# Mutating a nanobody against a RidA family protein

A phenylalanine on a loop is the landmark of this site on the target, a RidA family protein from Parvibaculaceae, and the nanobody gathers side chains from CDR1 and CDR3 around its ring. All structures and effects on binding described here come from prediction, not from experiment.

Target sequence: MAREKDCRHFFGDTEKAIGFSQVVKAGNVLYVSGVLAVDENLQVVGEGDMTAQVAQVYANLGRILSANGASFQDVVKETVFATDLAALAGALAPRKAAFDADGAYVPASTMVQITGLFLPGAMIEVEMIAHLEG

Starting nanobody sequence: EVQLVESGGGLVQPGGSLRLSCTTSTSLNNFALLGWYRQAPGKQRELVASIFGRSFEVYADSMKGRFTISRDNARNTVFLEMNNLTTEDTAVYYCNAGRLTDSWTSVQYWGQGTQVTVSS

Co-folded model of the target and the binder:
């Protein structure tokens, strides 16, 4: 049986030409592409400041989840990519605050160190899987 | 109010080159996306090239290698350099800019267009 999927973008044509969807909904599951610490002009914020970047990434994730009918309560899995895992370990308070604000239990979580991210100055990227209530 | 003004279109012979310019009324850094689309008679508007973020250049497959997008932040100007033009490149070319609102919905802006005609 072929799986129906709903591929969502912010701008459409440019993201399609790059080759990604911002969010894919398949059934009641949302697959959220990795989110970087960027503002609304896609400019990296908080360079050199992992706590600021964690705060920005989770604020961005909250906006994306909300726009797709979800909240942090629906998130079952996250994967966190960081350029400096020791810095990340000391910077997780904004992540906990984001989940606490929605009254959410923390999800299954993977946190790993990598050599670099797509945009210069980005230190963290987070992707998520959310399950919508039927 | 954001304004985009294109220039540089015109008539050119096959194999020729043109450089299109788009001047914005505000800093280019106020946009998440800057680009060029085109619309040939009887066809839908299609992406030609885009700058995503500050510097990530994106090209439609058919334009890759022939067209180059660039930006000059000091002059608030986006360029499209078009080389080795063919009659199939005849279209109205539109400047495009985009940003996200505070709620992360997209807003896009369009110029009025500049005609490029490639013929013998």
């Amino acid at each position: 049986m072929a799986r129906e999927k709903d591929c969502r973008h912010f701008f459409g044509d440019t993201e399609k030409a790059i080759g990604f969807s911002q969010v894919v909904k398949a059934g009641n599951v949302l697959y959220v592409s990795g989110v970087l610490a960027v503002d609304e002009n896609l400019q990296v914020v908080g360079e050199g400041d992992m706590t600021a970047q964690v705060a920005q990434v989770y604020a961005n994730l909250g906006r994306i989840l909300s726009a797709n009918g979800a909240s942090f309560q629906d998130v079952v899995k996250e994967t966190v990519f960081a350029t400096d895992l020791a810095a990340l370990a000391g910077a997780l308070a904004p992540r906990k605050a984001a989940f606490d604000a929605d009254g959410a239990y923390v999800p299954a979580s993977t946190m790993v160190q990598i050599t670099g991210l797509f945009l210069p100055g980005a230190m963290i990227e987070v992707e998520m899987i959310a399950h919508l209530e039927g | 109010e954001v304004q985009l003004v294109e220039s540089g279109g015109g008539l050119v012979q096959p194999g020729g080159s043109l450089r299109l310019s788009c001047t914005t009324s505000t800093s280019l850094n106020n946009f998440a996306l800057l680009g060029w689309y085109r619309q040939a008679p009887g066809k839908q508007r299609e992406l030609v090239a885009s700058i995503f973020g500050r510097s990530f250049e994106v090209y439609a497959d058919s334009m890759k290698g022939r067209f180059t997008i660039s930006r000059d932040n000091a002059r608030n100007t986006v360029f499209l350099e078009m080389n080795n033009l063919t009659t199939e490149d005849t279209a109205v070319y539109y400047c495009n800019a985009g940003r996200l609102t505070d709620s992360w919905t997209s807003v896009q802006y369009w110029g009025q267009g500049t005609q490029v005609t490639v013929s013998s």

Numbering runs sequentially along each chain and follows no antibody scheme. The landmark is target Phe11, and against it lie the binder's Ala32, Leu33, Leu100, Ser106 and Gln108. CDR2 covers a helix bearing target Thr14, Ala17 and Ile18, and reaches the target's loops at Leu42, Gln43 and Phe118. The binder's framework residues Tyr37 and Leu47 meet target Asp13, while its Trp104 extends from CDR3 to a second helix, at target Arg63 and Ile64. Each mutant is built on and compared with the best design so far, the working design.

## F52W and Q108E

Together, F52W in CDR2 and Q108E in CDR3 are computed to be favorable, and this mutant becomes the working design. Binder Phe52 rests against target Thr14, Glu15, Ile18 and Leu42. Tryptophan gives up Glu15, keeps the others and reaches target Phe118 and Leu119. Binder Glu108 lies against target Phe11 just as the glutamine does. A larger ring covering more of a hydrophobic patch is the natural explanation, although the gain belongs to the pair.

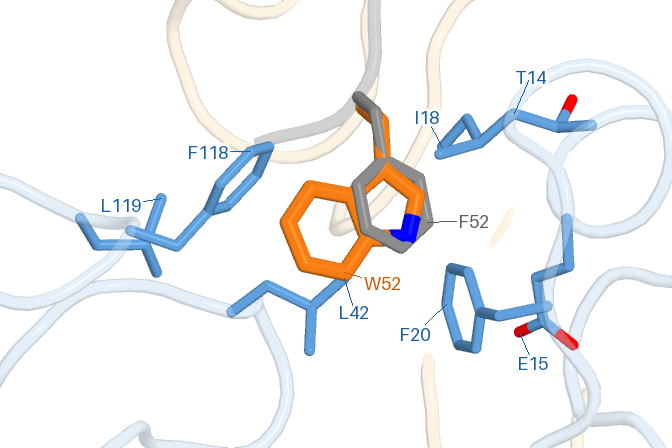
F52W among target Thr14, Ile18, Leu42, Phe118 and Leu119, with the old side chain in gray, the new one in orange and target residues in blue. Here and below, any dashes link polar atoms that lie close in one sampled model; the description keeps to bonds found in a majority of the models.

## W104G

W104G in CDR3 scores about level with the working design, which stays as it is. Binder Trp104 lies across target Phe10, Asn60, Arg63 and Ile64, whereas glycine only grazes Phe10, Arg63 and Ala67. A close approach between two negative charges, binder Asp102 and target Glu40, also disappears. Relief of that repulsion may offset the lost packing, or the indole may simply contribute less than its size suggests.

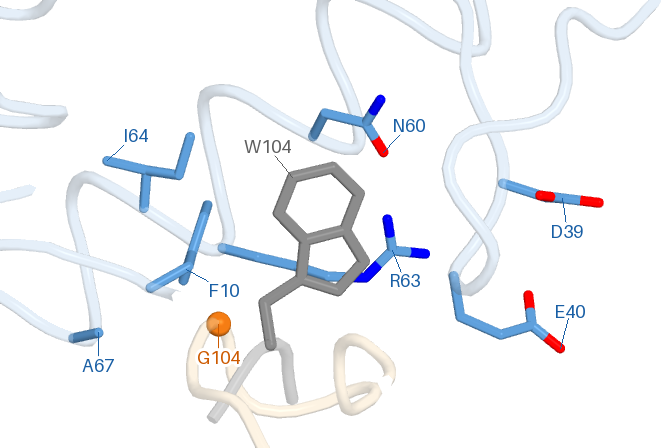
W104G beside target Phe10, Glu40, Asn60, Arg63 and Ile64.

## S55I and S106A

The combination of S55I in CDR2 and S106A in CDR3 is computed to be roughly neutral and is not kept. Binder Ser55 has no steady partner, and isoleucine there finds target Pro120. Binder Ala106 cannot make the serine's hydrogen bond to the backbone of target Phe10, but it sits against both Phe10 and Phe11. Binder Trp104 also picks up target Val38. The added nonpolar contacts either count for little or are balanced by the missing bond.

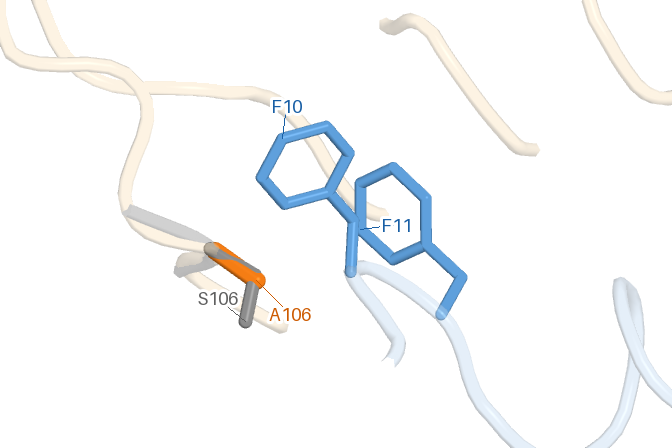
S106A next to target Phe10 and Phe11.

## F56S and V58L

With F56S and V58L, both in CDR2, the mutant scores far below the working design and is dropped. It cannot be placed on the target with confidence, so only the old contacts can be read. Binder Phe56 covers target Ile18 and Phe118, and binder Val58 fits against target Thr14, Ala17 and Ile18. Serine would remove a hydrophobic cover, and leucine might crowd the helix. Either could account for the result.

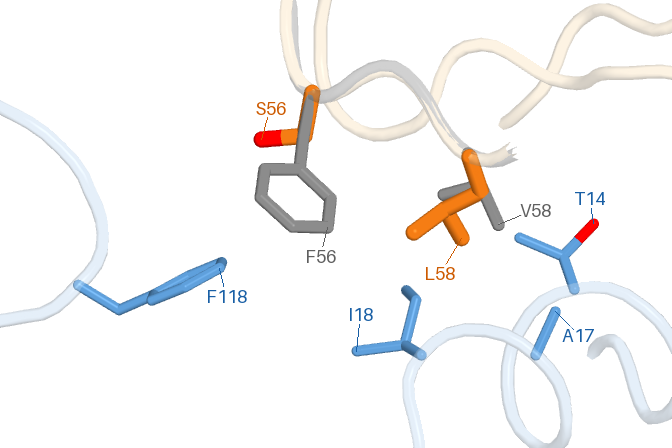
F56S and V58L laid onto the earlier design's pose, with target Thr14, Ala17, Ile18 and Phe118.

## S106A

On its own, S106A scores much the same as the working design, so serine stays. The binder again trades a hydrogen bond to the backbone of target Phe10 for packing on that residue, while holding on to target Phe11. The hydroxyl therefore looks dispensable when the replacement is small. The result also suggests that S55I adds little in the earlier pair.

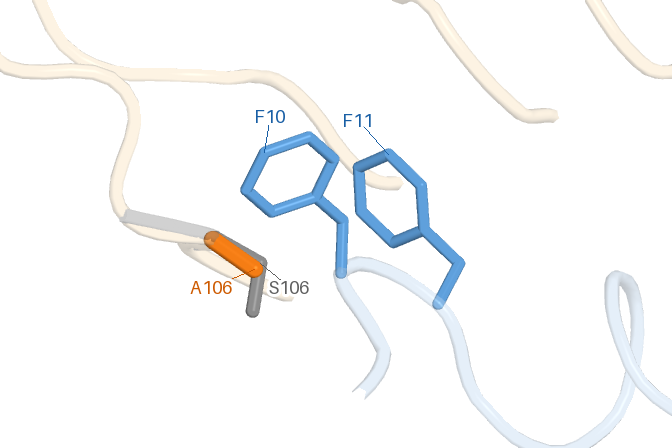
S106A with the target's Phe10 and Phe11.

## S50Q and G98P

S50Q in CDR2 with G98P in CDR3 is computed to be strongly unfavorable, and neither is retained. No reliable binding arrangement emerges. In the working design, binder Ser50 hydrogen-bonds to target Thr14 and packs against it, while binder Gly98 just brushes target Phe11. Glutamine may be too long for that close polar contact, and proline may restrict the backbone at the base of CDR3, but the two effects cannot be separated.

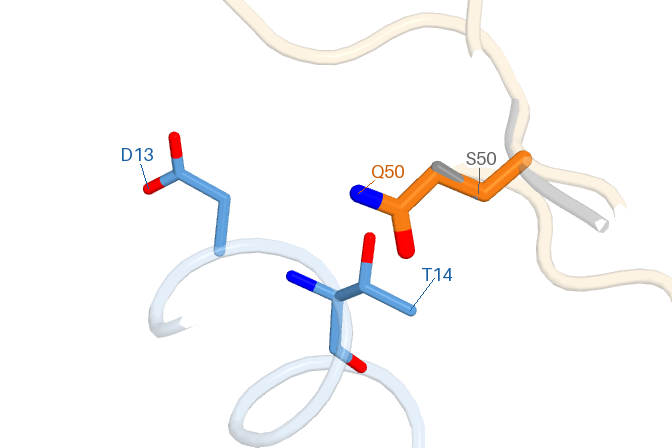
S50Q superimposed on the earlier design's pose, near target Asp13 and Thr14.

## N30S and A32V

The CDR1 mutations N30S and A32V score far below the working design and are discarded. The predicted complex is too uncertain to give new contacts. Binder Asn30 only skims target Asn41, but binder Ala32 is tucked among target Phe11, Asn41 and Leu42. That makes valine the likelier culprit, since a branched side chain may not fit a space that suits a methyl group, though a contribution from N30S remains possible.

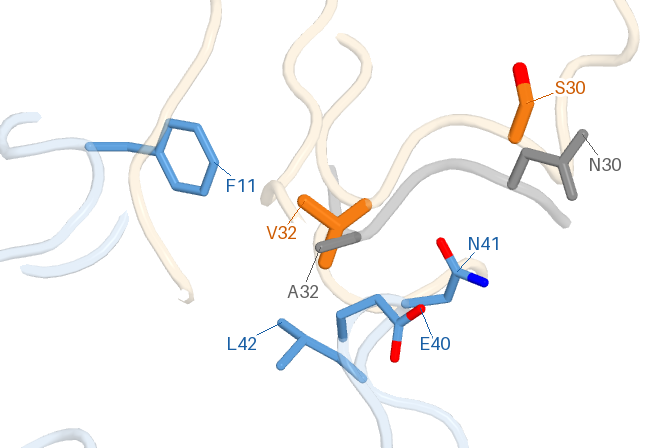
A32V and N30S with target Phe11, Glu40, Asn41 and Leu42.

## L33F

L33F in CDR1 is computed to be highly unfavorable, and the working design keeps its leucine. Binder Leu33 touches both Phe11 and Thr14 of the target, and with phenylalanine in its place the nanobody has no dependable placement. Here a single mutation is responsible. The new residue is still hydrophobic, so the trouble is probably shape: a broad, rigid ring seems too large for this part of the interface.

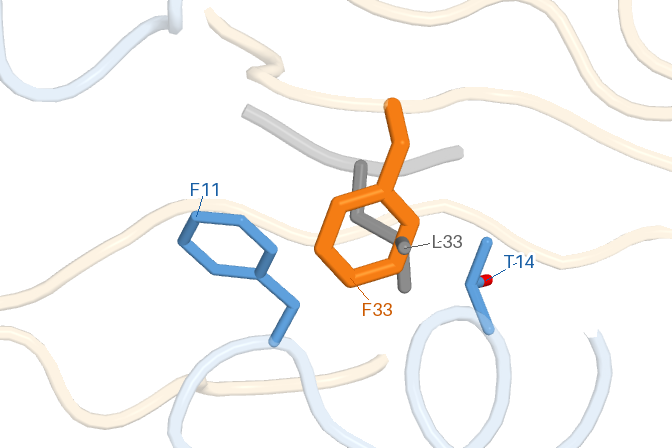
L33F beside target Phe11 and Thr14.

## F31G and G98Y

Pairing F31G in CDR1 with G98Y in CDR3 gives a mutant that scores far below the working design and is set aside. Binder Tyr98 packs against target Phe11 and hydrogen-bonds to its backbone, where glycine hardly makes contact. The nanobody shifts, however, and the faint contacts of its position 31 move from target Asn41 and Gln43 to Leu42 and Leu119.

Binder Arg99 gains a hydrogen bond to target Asn41 and binder Leu100 reaches target Leu42, but binder Ala32 loses target Phe11, Asn41 and Leu42 altogether. The new contacts apparently do not repay the unseating of CDR1.

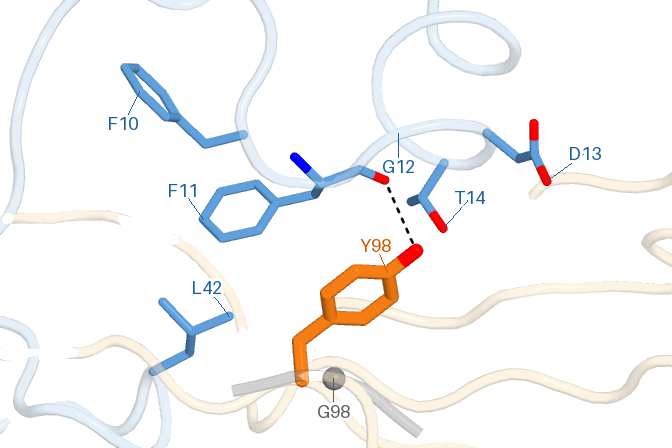
G98Y with target Phe10, Phe11, Asp13, Thr14 and Leu42.

## N29Y and R54K

N29Y in CDR1 and R54K in CDR2 are computed to be unfavorable together and are not carried forward. Binder position 29 bonds to target Asn41 through its backbone, and that survives the change. Binder Arg54 packs against target Gln43 and hydrogen-bonds to it, whereas lysine makes only glancing contact with Leu42 and Gln43. Losing the reach and bonding geometry of the guanidinium group is a plausible cause, though the tyrosine is not cleared.

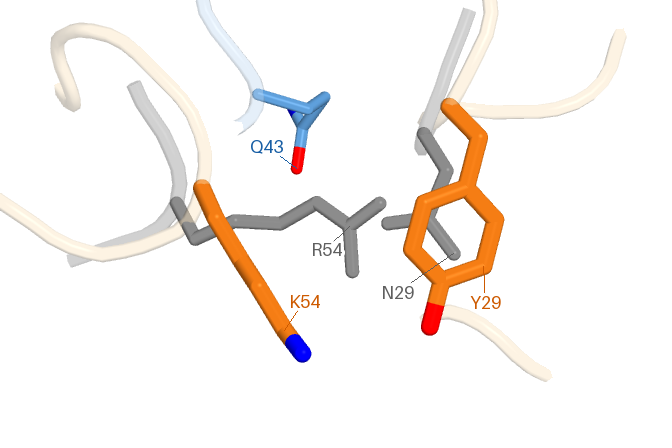
R54K and N29Y, shown with target Gln43.

## F31W

The CDR1 mutant F31W scores below the working design, so phenylalanine remains. Either ring makes only light contact with target Asn41 and Gln43. The contacts do not explain the loss, which could lie in how the binder's own loop accommodates the larger ring.

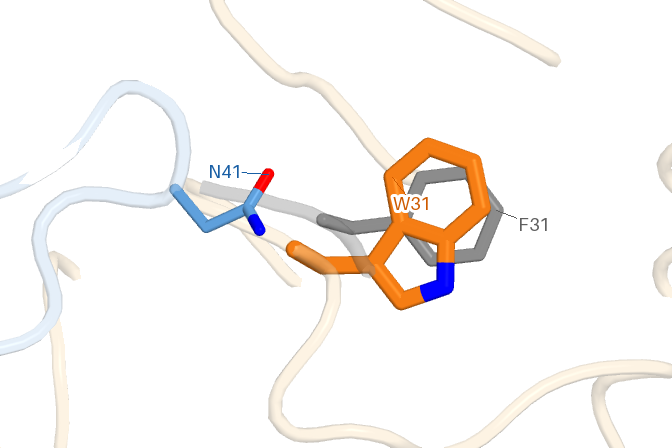
F31W near target Asn41.

## S50Y and L100W

S50Y in CDR2 plus L100W in CDR3 is computed to be very unfavorable, leaving the working design unchanged. The mutant has no trustworthy docked position. Binder Leu100 normally nestles against target Phe10, Phe11 and Glu40, with a backbone-to-backbone hydrogen bond to Glu40, and binder Ser50 bonds to target Thr14. Both mutations put a large aromatic group where a smaller residue already reaches the target, so crowding at either site is a reasonable guess.

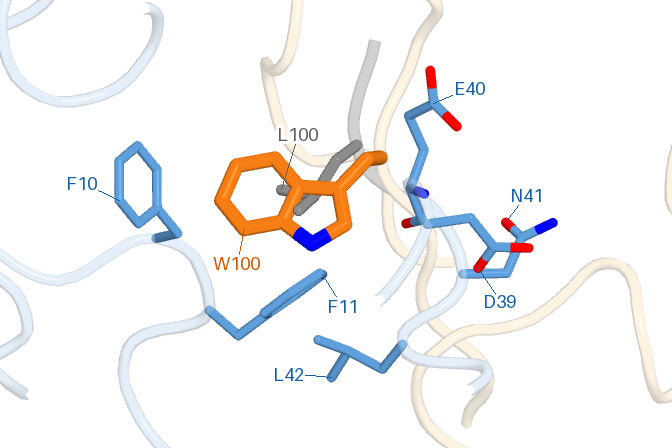
L100W among target Phe10, Phe11, Glu40 and Leu42.

## N30R and L100V

The mutant carrying N30R in CDR1 and L100V in CDR3 scores far below the working design and is not adopted. Binder Arg30, like the asparagine, scarcely meets target Asn41. Binder Val100 still touches target Phe10, Phe11 and Glu40, but the backbone hydrogen bond to Glu40 is gone, and binder Ser50 no longer packs against target Thr14. A shorter, beta-branched residue may pull the CDR3 backbone out of position. Still, both mutants that alter binder Asn30 fare badly, so it may matter more than its contacts imply.

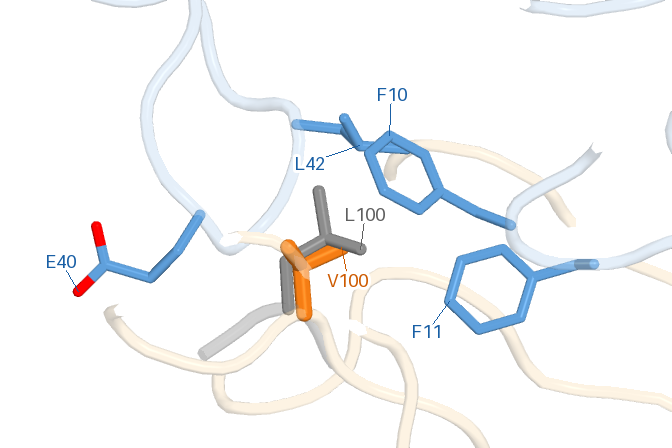
L100V with target Phe10, Phe11, Glu40 and Leu42.

## L33I and D102N

L33I in CDR1 combined with D102N in CDR3 is computed to be unfavorable, and both are left behind. Binder Ile33 keeps target Phe11 but loses target Thr14, as binder Val58 also does. Binder Asn102 preserves the backbone hydrogen bond to target Arg63 and removes the like-charge pairing with target Glu40. That ought to help electrostatically, so either the benefit is small or something else, perhaps the shape of isoleucine, outweighs it.

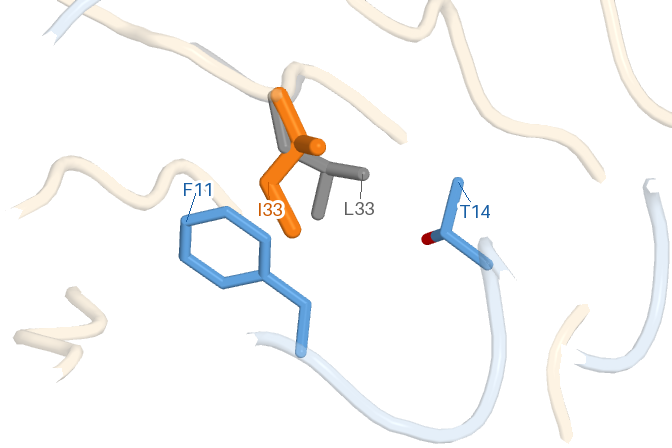
L33I next to target Phe11 and Thr14.

## G53A

G53A in CDR2 scores above the working design and is carried forward. Binder Gly53 only brushes target Asn41, Leu42 and Gln43, whereas alanine settles against target Leu42 and Leu119. Farther off, binder Trp104 gains target Val38. The methyl group probably fills a small hydrophobic gap beside binder Trp52, and it may also steady the loop.

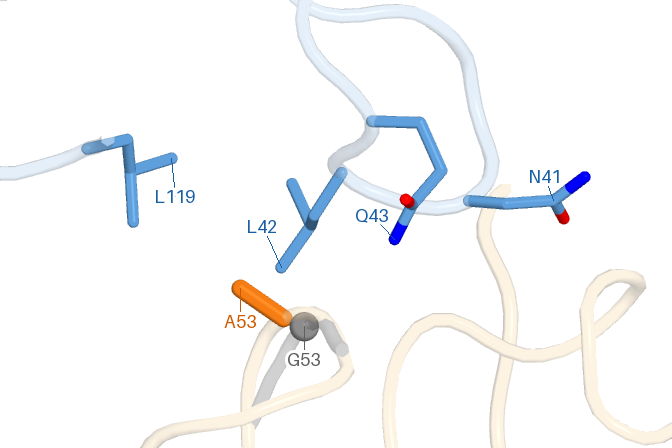
G53A with target Asn41, Leu42, Gln43 and Leu119.

## S50N and S106F

S50N in CDR2 and S106F in CDR3 are jointly computed to be strongly unfavorable, so both serines stay. Binder Asn50 still hydrogen-bonds to target Thr14 but no longer packs against it. Binder Phe106 touches target Phe11 while losing both the bond and the packing to target Phe10. Elsewhere, the binder's Val58, Trp104 and Glu108 lose target Thr14, Val38 and Phe11, respectively. Such scattered losses suggest that extra bulk at one or both positions props the surfaces apart.

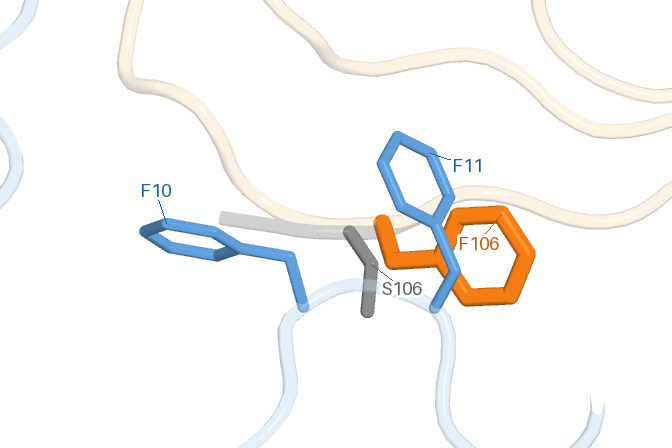
S106F beside target Phe10 and Phe11.

## A53F and W104F

With A53F in CDR2 and W104F in CDR3, the mutant scores far below the working design and goes no further. Binder Phe53 keeps target Leu42 and Leu119 and adds Phe118. Binder Phe104 retains the tryptophan's partners except target Val38, and binder Ser106 stops packing against target Phe10. These modest changes hardly explain so large a drop. Since removing the side chain at 104 is about neutral in the earlier mutant, suspicion falls on an oversized residue at 53.

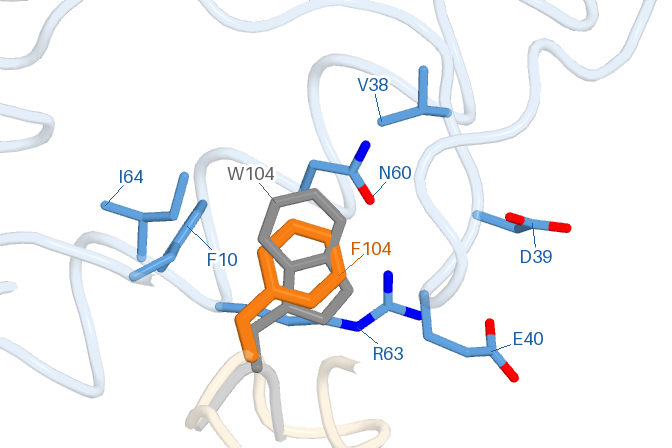
W104F among target Phe10, Val38, Asn60, Arg63 and Ile64.

## L33V and W104G

L33V in CDR1 together with W104G in CDR3 is computed to be favorable, and both enter the working design. Binder Val33 holds target Phe11, while it and binder Val58 lose target Thr14. Binder Gly104 keeps only slight contact with target Phe10, Arg63, Ile64 and Ala67. Binder Asp102 loses its backbone hydrogen bond to target Arg63, but also its closeness to target Glu40.

The contacts do not readily explain the gain. W104G alone is neutral, which hints at a role for valine, but that comparison predates G53A. Isoleucine at 33 makes the same contact as valine in an unfavorable mutant, so releasing target Thr14 cannot be the whole answer. Perhaps the smaller valine and a freer CDR3 together let the nanobody seat more comfortably.

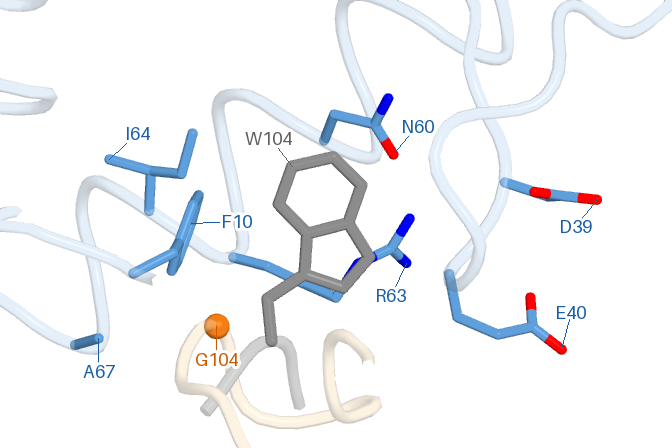
W104G with target Phe10, Glu40, Arg63, Ile64 and Ala67.

## The final design

The best design of the run carries L33V, F52W, G53A, W104G and Q108E. It scores far above the starting nanobody, and its interface is predicted with confidence.

Final nanobody sequence: EVQLVESGGGLVQPGGSLRLSCTTSTSLNNFAVLGWYRQAPGKQRELVASIWARSFEVYADSMKGRFTISRDNARNTVFLEMNNLTTEDTAVYYCNAGRLTDSGTSVEYWGQGTQVTVSS

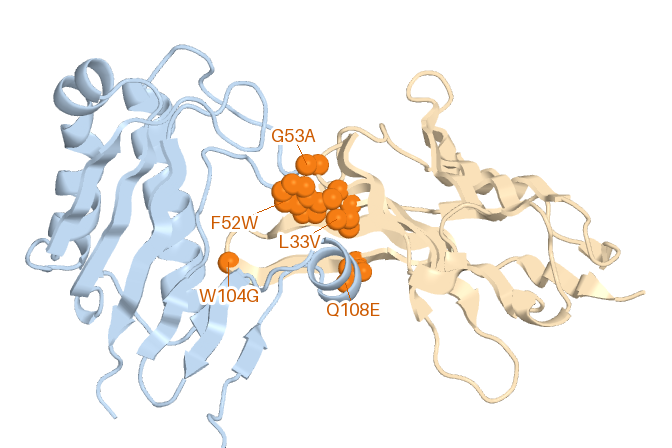
The whole final complex, with the target in pale blue, the binder in pale orange and the side chains that differ from the start as orange spheres.

## What this target wants from a binder

The predictions favor compact side chains around target Phe10 and Phe11: alanine at binder position 32, valine at 33, serine or alanine at 106, and leucine at 100 with its backbone bonded to target Glu40. Along the neighboring helix, they favor keeping binder Ser50 on target Thr14, with binder Tyr37 and Leu47 on target Asp13 and binder Val58 on target Ala17 and Ile18.

Aromatic bulk is best placed on the hydrophobic patch formed by target Ile18, Leu42, Phe118 and Leu119. There the preferred binder has Trp52 and Phe56, just a methyl group at 53, and Arg54 bonded to target Gln43. Packing a large residue at 104 against the target's Arg63 helix appears optional.

The changes to avoid are an aromatic ring at binder position 33 and tryptophan at 31. With less certainty, because the mutations come in pairs, the predictions also argue against enlarging 32 or 50, placing rings at 53 or 106, and replacing the binder's Asn30, Phe56, Gly98 or Leu100. At this site, a close fit does more for predicted binding than added contact alone.